The target is the stress-response A/B barrel domain-containing protein from Dysgonomonas, and the binder is a nanobody, a single antibody domain that reaches its target mainly through three loops, CDR1 to CDR3. Residues are numbered sequentially along each chain shown.

Target sequence: MKNLILLILLFLPLYACSDKSKQEKKEAESTNTNIRHVVVFNLKHELDDPKTAKFLEEGKERLTAIPEVKNFQVFRQVSKKTNFNFCFYMEFADSTAYKTYNDNPEHVKFVKERWETEVSDFMEIDLENYK
Starting binder sequence: QVQLVESGGGSVQAGGSLRLSCAASGSTSSIYAMGWFRQAPGKEREGVAALQVDGPYTYYANSVKGRFTVSLDNAKNTVYLQMNSLKPEDTALYYCAALTLAIGKFGRAELYNYWGQGTQVTVSA

Folding the sequences together gives this model.
């Protein structure tokens, strides 16, 4: 339904230490601060145009190279409930990491060079654990 | 709710410059993008320039690219439109608008939820 938590939580291993309760609490709090950034979009290119595949591949390569970006994935949107064809999915450790990504020169460059010229419409959805 | 108040309109001769300001107040954390629209007499309202509040996306109409610059002062919740090399064709009532849906169609007036009352810009030959 709306539970993105089930899909993409990074599980950190427990470290051996003298305070197991404190360690478990820290790890749970770390995983609960993750931000999931979902962008559904259409391209100006036809679905079978080689430029479509090139855009998706280059977007993945360039955006994944940004250090704050975790678990980057490209999806085809398959529901008839919306008119968007594609999705970029990524995660950030927290809101600071997300802001650092937003301001990153390589992200800004990709937006100006490729996104603004080749994307016809898009919608951004940012998610965190409910609790 | 969001309130938008424009200022900075006026009359100038062709080739001149003006800077419009739009102060946002109220529920400003809900704003995804802010933009400038204009309406000349007998014309439809058209997008001029817009920016994403918390990200890199911008929009400029082709007719203003290179002459107009939109910018944001987050501390004051104020968006600006710097208009250089003004032409008589830029004469219009200029509106500030705020978009609360995270949809990347910044030039589409029908998607904007909040509007200012407008400030007149008149450019004489």
């Amino acid at each position: 339904m709306k539970n993105l938590i089930l899909l993409i939580l990074l599980f950190l291993p427990l470290y051996a230490c003298s305070d197991k309760s404190k360690q478990e609490k820290k790890e749970a709090e770390s995983t609960n601060t993750n931000i999931r950034h979902v962008v559904v979009f259409n391209l100006k290119h036809e679905l079978d145009d080689p430029k479509t595949a090139k855009f998706l591949e280059e977007g993945k390569e360039r955006l994944t190279a940004i250090p704050e970006v975790k678990n980057f994935q490209v999806f085809r949107q398959v529901s008839k409930k919306t008119n968007f064809n594609f999705c970029f999915y990524m995660e950030f450790a927290d809101s600071t990491a997300y802001k650092t990504y937003n301001d990153n020169p390589e992200h800004v460059k990709f937006v100006k060079e490729r996104w603004e010229t080749e994307v016809s419409d898009f919608m951004e959805i940012d998610l965190e654990n409910y609790k | 709710q969001v309130q938008l108040v424009e200022s900075g309109g006026g009359s100038v001769q062709a080739g001149g410059s003006l800077r419009l300001s739009c102060a946002a107040s109220g529920s400003t954390s809900s704003i995804y993008a802010m933009g400038w629209f204009r309406q000349a007499p007998g014309k439809e309202r058209e997008g001029v320039a817009a920016l994403q509040v918390d990200g890199p996306y911008t929009y400029y109409a082709n007719s203003v690219k290179g002459r107009f610059t939109v910018s944001l002062d987050n501390a004051k919740n104020t968006v600006y439109l710097q208009m250089n090399s003004l032409k008589p064709e830029d004469t219009a009532l200029y509106y500030c608008a705020a978009l609360t849906l995270a949809i990347g169609k910044f030039g589409r007036a029908e998607l904007y939820n909040y509007w200012g009352q407008g400030t007149q810009v008149t450019v004489s030959a």

The target site combines two surfaces. Helical residues Asn102, His107, Val108, Val111, Lys112, Trp115 and Glu116 offer a greasy patch with polar and charged neighbours. Beside them runs a strand, Ser120 to Glu124, with Phe84 in a nearby loop. In the starting model, CDR2 covers the helices, while CDR1 and CDR3 meet the strand. Every structure and every binding outcome described here is a computer prediction, not a measurement, and whether any of these designs really binds is unknown.

**Trial 1: Asp54 and Tyr57**

With Asp54→Ala and Tyr57→Asp in place, the mutant is predicted to underperform the baseline, here the starting design, by a wide margin. In the baseline, the backbone of binder Asp54 hydrogen-bonds to target Asn102, and Tyr57 lies against target Val111, Trp115 and Phe122. The mutant yields no reliable placement for either new residue. A likely factor is the charge of Asp57, which suits a greasy pocket poorly. The starting design remains the baseline.

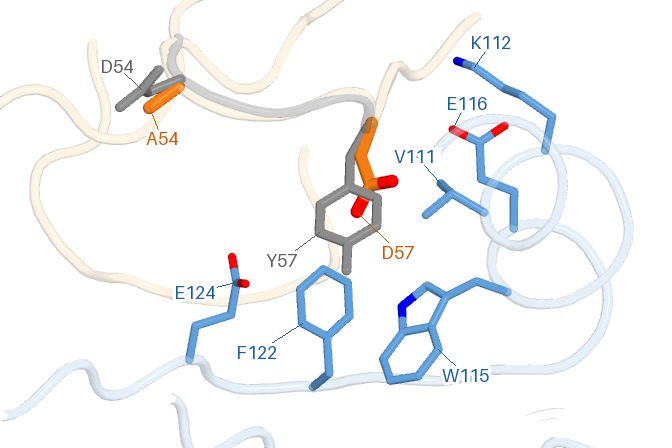
Asp54→Ala and Tyr57→Asp laid onto the earlier design's pose, near target Val111, Trp115 and Phe122; old side chains are gray, new ones orange and target residues blue. These views use one predicted model apiece and draw its polar contacts as dashes; the discussion ignores those that don't recur across predictions.

**Trial 2: Tyr32 and Gln52**

As long as Tyr32→Arg and Gln52→Ile are included, the binder is expected to fall far short of the baseline. Tyr32 in CDR1 and Gln52 in CDR2 both hydrogen-bond to target Glu124, and Tyr32 also rests against it. The model gives no trustworthy contacts for the replacements. Ile52 cannot hydrogen-bond through its side chain, which may contribute; Arg32 has a charge opposite to Glu124's, yet that does not rescue the pair. The baseline is unchanged.

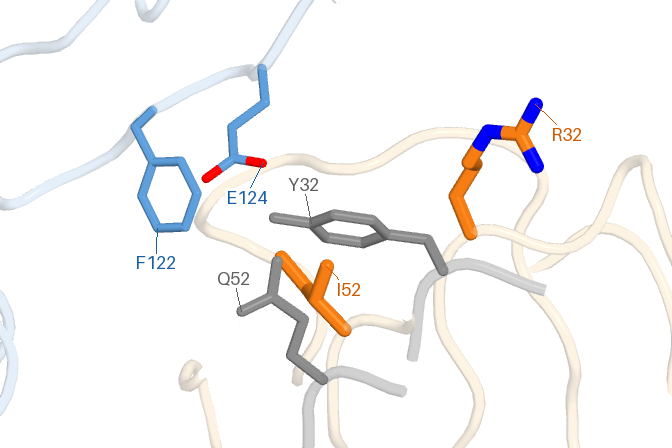
Tyr32→Arg and Gln52→Ile beside target Phe122 and Glu124.

**Trial 3: Thr58 and Gly104**

The story of the Thr58→Ser, Gly104→Pro mutant is that it is predicted to bind the target much worse. Baseline Thr58 hydrogen-bonds to target Lys112, and its backbone does the same to Glu116. Gly104 in CDR3 pairs backbone to backbone with target Phe122. Neither arrangement can be confirmed in the mutant. Proline lacks the backbone N–H of other residues and is stiffer than glycine, so it may disturb the strand pairing. The starting design carries forward.

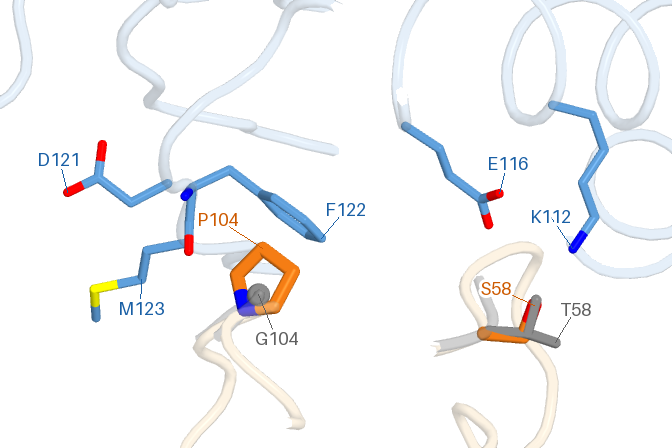
Thr58→Ser and Gly104→Pro laid onto the earlier design's pose, near target Lys112, Glu116 and Phe122.

**Trial 4: Asp54 and Pro56**

With Asp54→Asn and Pro56→Lys in place, the mutant is predicted to trail the baseline by a large margin. Pro56 sits in CDR2 against target His107, Val108 and Val111, and its backbone hydrogen-bonds to Lys112; the backbone of Asp54 reaches Asn102. The mutant's contacts here are too uncertain to read. Lys56 would bring a positive charge to a largely greasy surface close to Lys112, a plausible handicap. The baseline stays put.

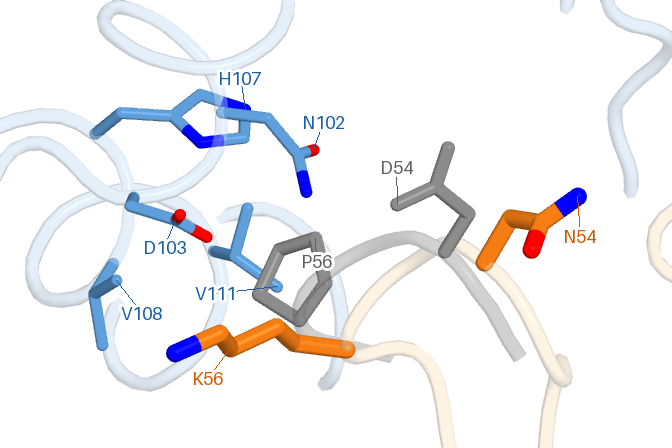
Asp54→Asn and Pro56→Lys beside target Asn102, His107, Val108 and Val111.

**Trial 5: Pro56 and Gly104**

As long as Pro56→Gln and Gly104→Ser are included, the binder is expected to underperform the baseline heavily. The same two anchors are at stake: Pro56 against the His107, Val108 and Val111 patch, and the backbone pairing of Gly104 with target Phe122. No dependable pose shows what becomes of them. Gln56 is uncharged but still polar, so a poorer match to the valines may be part of the cause. The swaps are not kept.

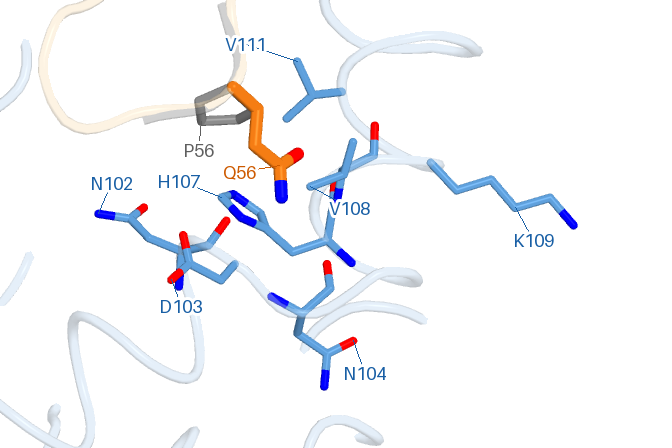
Pro56→Gln laid onto the earlier design's pose, near target His107, Val108 and Val111.

**Trial 6: Tyr57 and Ala102**

The Tyr57→Phe, Ala102→Val mutant is predicted to bind the target far worse than the baseline. Tyr57 covers target Val111, Trp115 and Phe122, while Ala102 in CDR3 touches Glu124 and pairs with it backbone to backbone. Phe57 would keep the aromatic ring and lose only the hydroxyl, so the size of the drop is surprising. With no confident model of the new contacts, the cause stays open. The starting design is still the baseline.

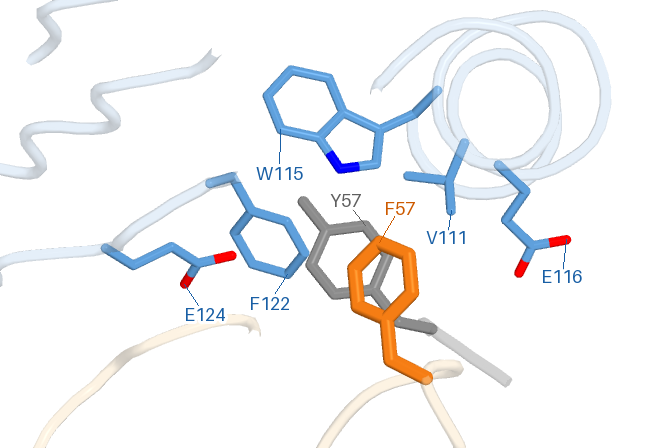
Tyr57→Phe beside target Val111, Trp115, Glu116 and Phe122.

**Trial 7: Gly55 and Gly104**

With Gly55→Ser and Gly104→Ala in place, the mutant is predicted to underperform the baseline, plainly though less drastically than the mutants before it. Gly55 makes only marginal contact with target Asn102, whereas Gly104 holds the backbone pairing with Phe122. The mutant's interface cannot be placed with confidence. Both swaps add a side chain where there was none, and crowding is one possible reason. The baseline does not change.

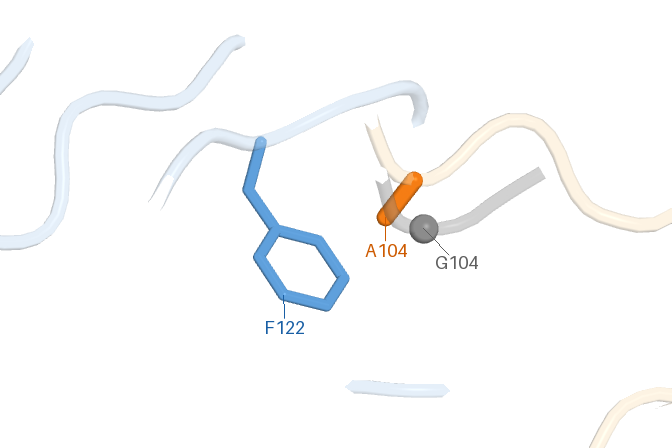
Gly104→Ala beside target Phe122.

**Trial 8: Tyr57 and Ala102**

As long as Tyr57→Phe and Ala102→Pro are included, the binder is expected to outbind the baseline. Phe57 keeps the contacts of Tyr57 with target Val111, Trp115 and Phe122. Pro102 keeps the backbone pairing with Glu124 but loses the side-chain contact, and binder Lys105 gives up its salt bridge with Asp121. These contacts do not explain the gain. Trial 6 differs only at position 102, so beside Phe57 the predictions favor proline over valine there. This mutant becomes the baseline.

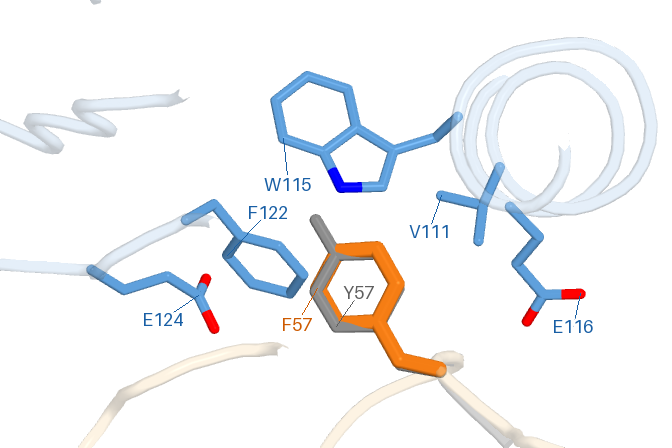
Tyr57→Phe beside target Val111, Trp115, Glu116 and Phe122.

**Trial 9: Gln52, Pro102 and Ile103**

The Gln52→Lys, Pro102→Ser, Ile103→Tyr mutant is predicted to bind the target better than the baseline. Lys52 replaces a hydrogen bond to target Glu124 with a salt bridge. Ser102 keeps the backbone pairing with Glu124 and adds a side-chain hydrogen bond to that residue's backbone. Ile103 had only grazed Phe122; Tyr103 spreads over Phe84, Asp121, Phe122 and Met123 and hydrogen-bonds to Asp121. Phe57 also gains contact with Glu116. The added contacts probably help, though the three shares cannot be separated. All three swaps carry forward.

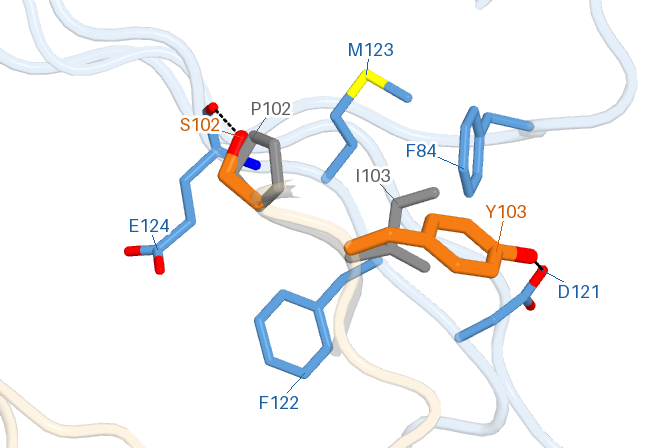
Pro102→Ser and Ile103→Tyr beside target Phe84, Asp121, Phe122, Met123 and Glu124.

**Trial 10: Tyr32, Gly55 and Ser102**

With Tyr32→Gly, Gly55→Phe and Ser102→Gly in place, the mutant is predicted to fall well behind the baseline. Tyr32 and Ser102 both serve target Glu124 through their side chains, and glycine has no side chain to take over either job. That loss probably matters, but the bulky Phe55 near Asn102 arrives at the same time, and the new contacts are not reliably modelled. The baseline from Trial 9 stands.

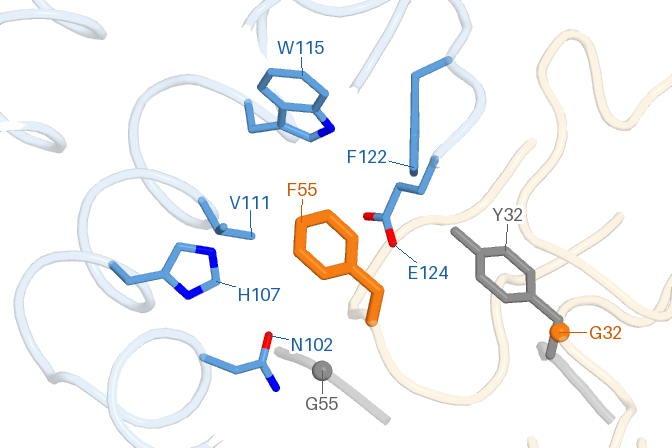
Tyr32→Gly and Gly55→Phe beside target Asn102, His107, Phe122 and Glu124.

**Trial 11: Thr58 and Tyr112**

As long as Thr58→Glu and Tyr112→Trp are included, the binder is expected to outperform the baseline. Thr58 hydrogen-bonds to target Lys112 and Glu116; Glu58 retains only its backbone hydrogen bond to Glu116. Nearby, the backbone of Gly55 gains a hydrogen bond to Asn102, while that of Pro56 loses one to Lys112. Residue 112, in CDR3, has no steady target contact before or after. The contacts therefore leave the improvement unexplained. This mutant is the new baseline.

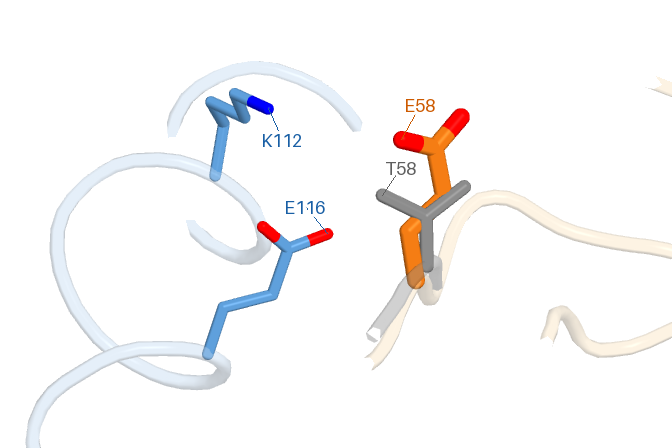
Thr58→Glu beside target Lys112 and Glu116.

**Trial 12: Tyr32, Tyr103 and Gly104**

The Tyr32→Phe, Tyr103→Trp, Gly104→Lys mutant is predicted to bind the target much worse. Phe32 still touches Glu124, and Phe122 as well, but loses the hydrogen bond. Trp103 keeps only Phe122 from Tyr103's broad footprint, though it gains a backbone pairing there. Lys104 gives up its own pairing with Phe122 and merely grazes Asp121. Ser102 loses both hydrogen bonds to Glu124, and Lys105 its contact with Asp121. Lys52 and Ser102 pick up some new contacts, but the lost polar network probably outweighs them. The baseline holds.

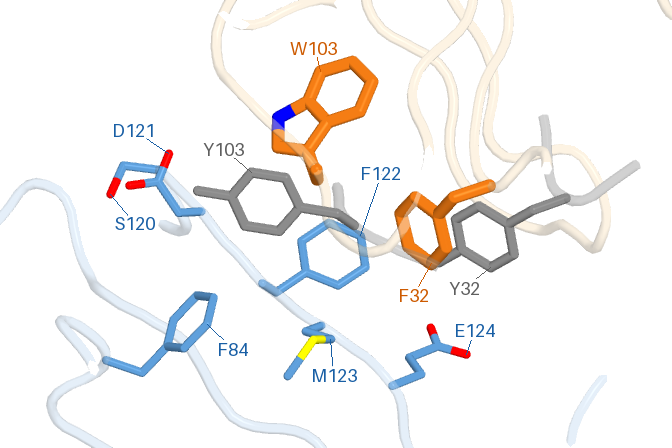
Tyr32→Phe and Tyr103→Trp beside target Phe84, Asp121, Phe122, Met123 and Glu124.

**Trial 13: Phe57 and Ser102**

With Phe57→Tyr and Ser102→Ala in place, the mutant is predicted to match the baseline closely. Tyr57 rests on the same target residues as Phe57: Val111, Trp115, Glu116 and Phe122. Ala102 keeps the backbone pairing with Glu124, trading the serine's side-chain hydrogen bond for direct contact with that residue. Such similar contacts are consistent with a near-tie. The baseline, with Phe57 and Ser102, is retained.

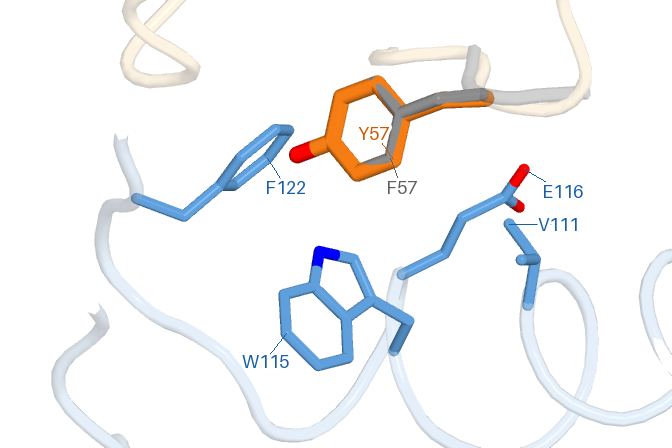
Phe57→Tyr beside target Val111, Trp115, Glu116 and Phe122.

**Trial 14: Gly55 and Glu58**

As long as Gly55→Leu and Glu58→Gln are included, the binder is expected to underperform the baseline severely. In the baseline, the backbones of Gly55 and Glu58 hydrogen-bond to target Asn102 and Glu116 respectively. No settled pose shows whether either bond survives. Leu55 adds bulk beside polar Asn102, a possible source of trouble, but the effect of Gln58 cannot be separated from it. Neither swap is adopted.

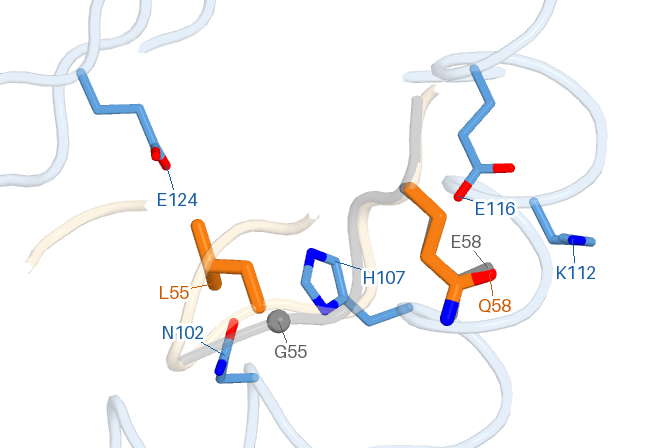
Gly55→Leu and Glu58→Gln laid onto the earlier design's pose, near target Asn102, Lys112 and Glu116.

**Trial 15: Pro56 and Phe57**

The Pro56→Gln, Phe57→Lys mutant is predicted to bind the target far worse than the baseline. Both swaps strike the greasy heart of CDR2, where Pro56 meets His107, Val108 and Val111 and Phe57 meets Val111, Trp115, Glu116 and Phe122. The replacements cannot be placed reliably. Lys57 could in principle attract Glu116, but a charged, non-aromatic chain probably fits the rest of the pocket poorly. The baseline is kept.

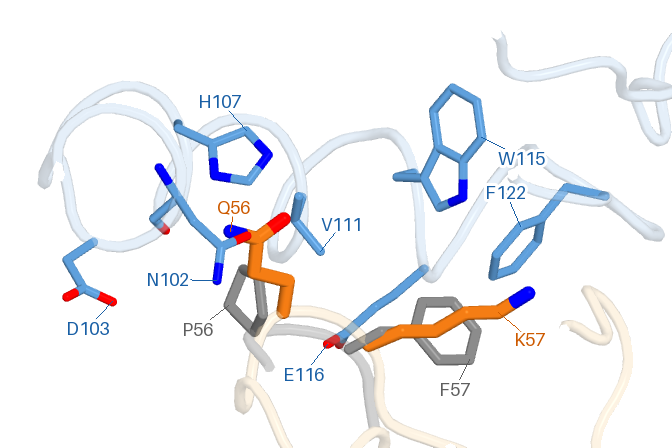
Pro56→Gln and Phe57→Lys laid onto the earlier design's pose, near target His107, Val111, Trp115 and Phe122.

**Trial 16: Tyr32 and Phe57**

With Tyr32→Phe and Phe57→Ser in place, the mutant is predicted to underperform the baseline by a wide margin. Tyr32 supplies a hydrogen bond to target Glu124 that Phe32 cannot make through its side chain, and Phe57 fills the pocket around Val111 and Trp115. Ser57 is small and polar, so it probably leaves much of that surface uncovered. The new contacts themselves are not confidently modelled, and the baseline remains as it was.

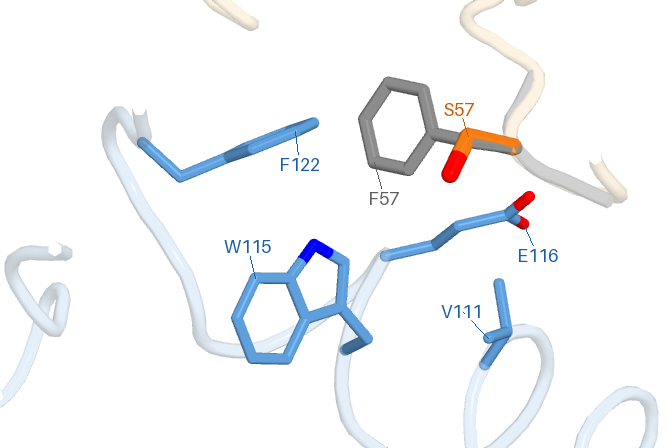
Phe57→Ser beside target Val111, Trp115, Glu116 and Phe122.

**The overall best**

The best design is the mutant from Trial 11, predicted to bind far better than the starting design. It carries Lys52, Phe57, Glu58, Ser102, Tyr103 and Trp112.

Final binder sequence: QVQLVESGGGSVQAGGSLRLSCAASGSTSSIYAMGWFRQAPGKEREGVAALKVDGPFEYYANSVKGRFTVSLDNAKNTVYLQMNSLKPEDTALYYCAALTLSYGKFGRAELWNYWGQGTQVTVSA

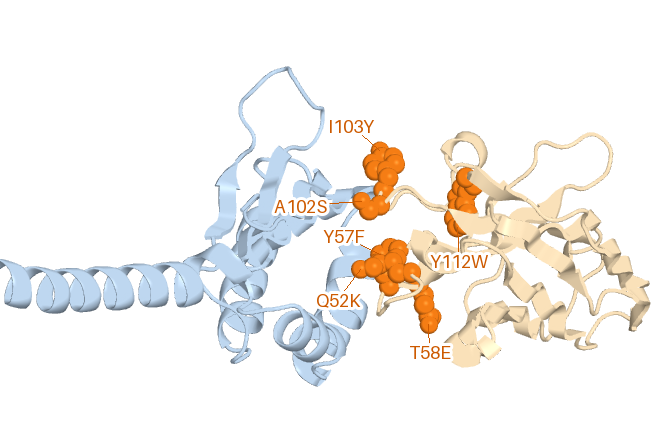
The whole final complex, with the target in pale blue, the binder in pale orange and the side chains that differ from the start as orange spheres.

**What this target wants from a binder**

The predictions favor an aromatic residue at position 57, against target Val111, Trp115 and Phe122. Phe and Tyr both serve, while mutants with Asp, Lys or Ser there all fare far worse. Next to it, Pro56 covers His107, Val108 and Val111, and no mutant with Lys or Gln in its place succeeds.

Along the strand, Glu124 is the polar anchor. Tyr32 and Lys52 engage it in the best design, and every mutant that replaces Tyr32 loses ground. Position 102 tolerates Pro, Ser or Ala in the right company; Val and Gly appear only in failing mutants. Tyr103 suits the mixed surface of Phe84, Asp121, Phe122 and Met123 by offering both a ring and a hydrogen bond, and the one mutant with Trp there does worse.

Gly104 is best left alone, since Pro, Ser, Ala and Lys all come with losses. The same caution applies to Gly55 and Asp54, whose backbones reach Asn102. Glu58 belongs to the best design, but its contacts do not show why.

Most of these swaps were tried in combination, so the blame at any single position remains tentative. Overall, the predictions favor greasy, aromatic cover over the helices, polar or positively charged partners for Glu124, and an undisturbed CDR3 backbone along the strand. They warn against charge in the greasy pocket and bulk at the glycines.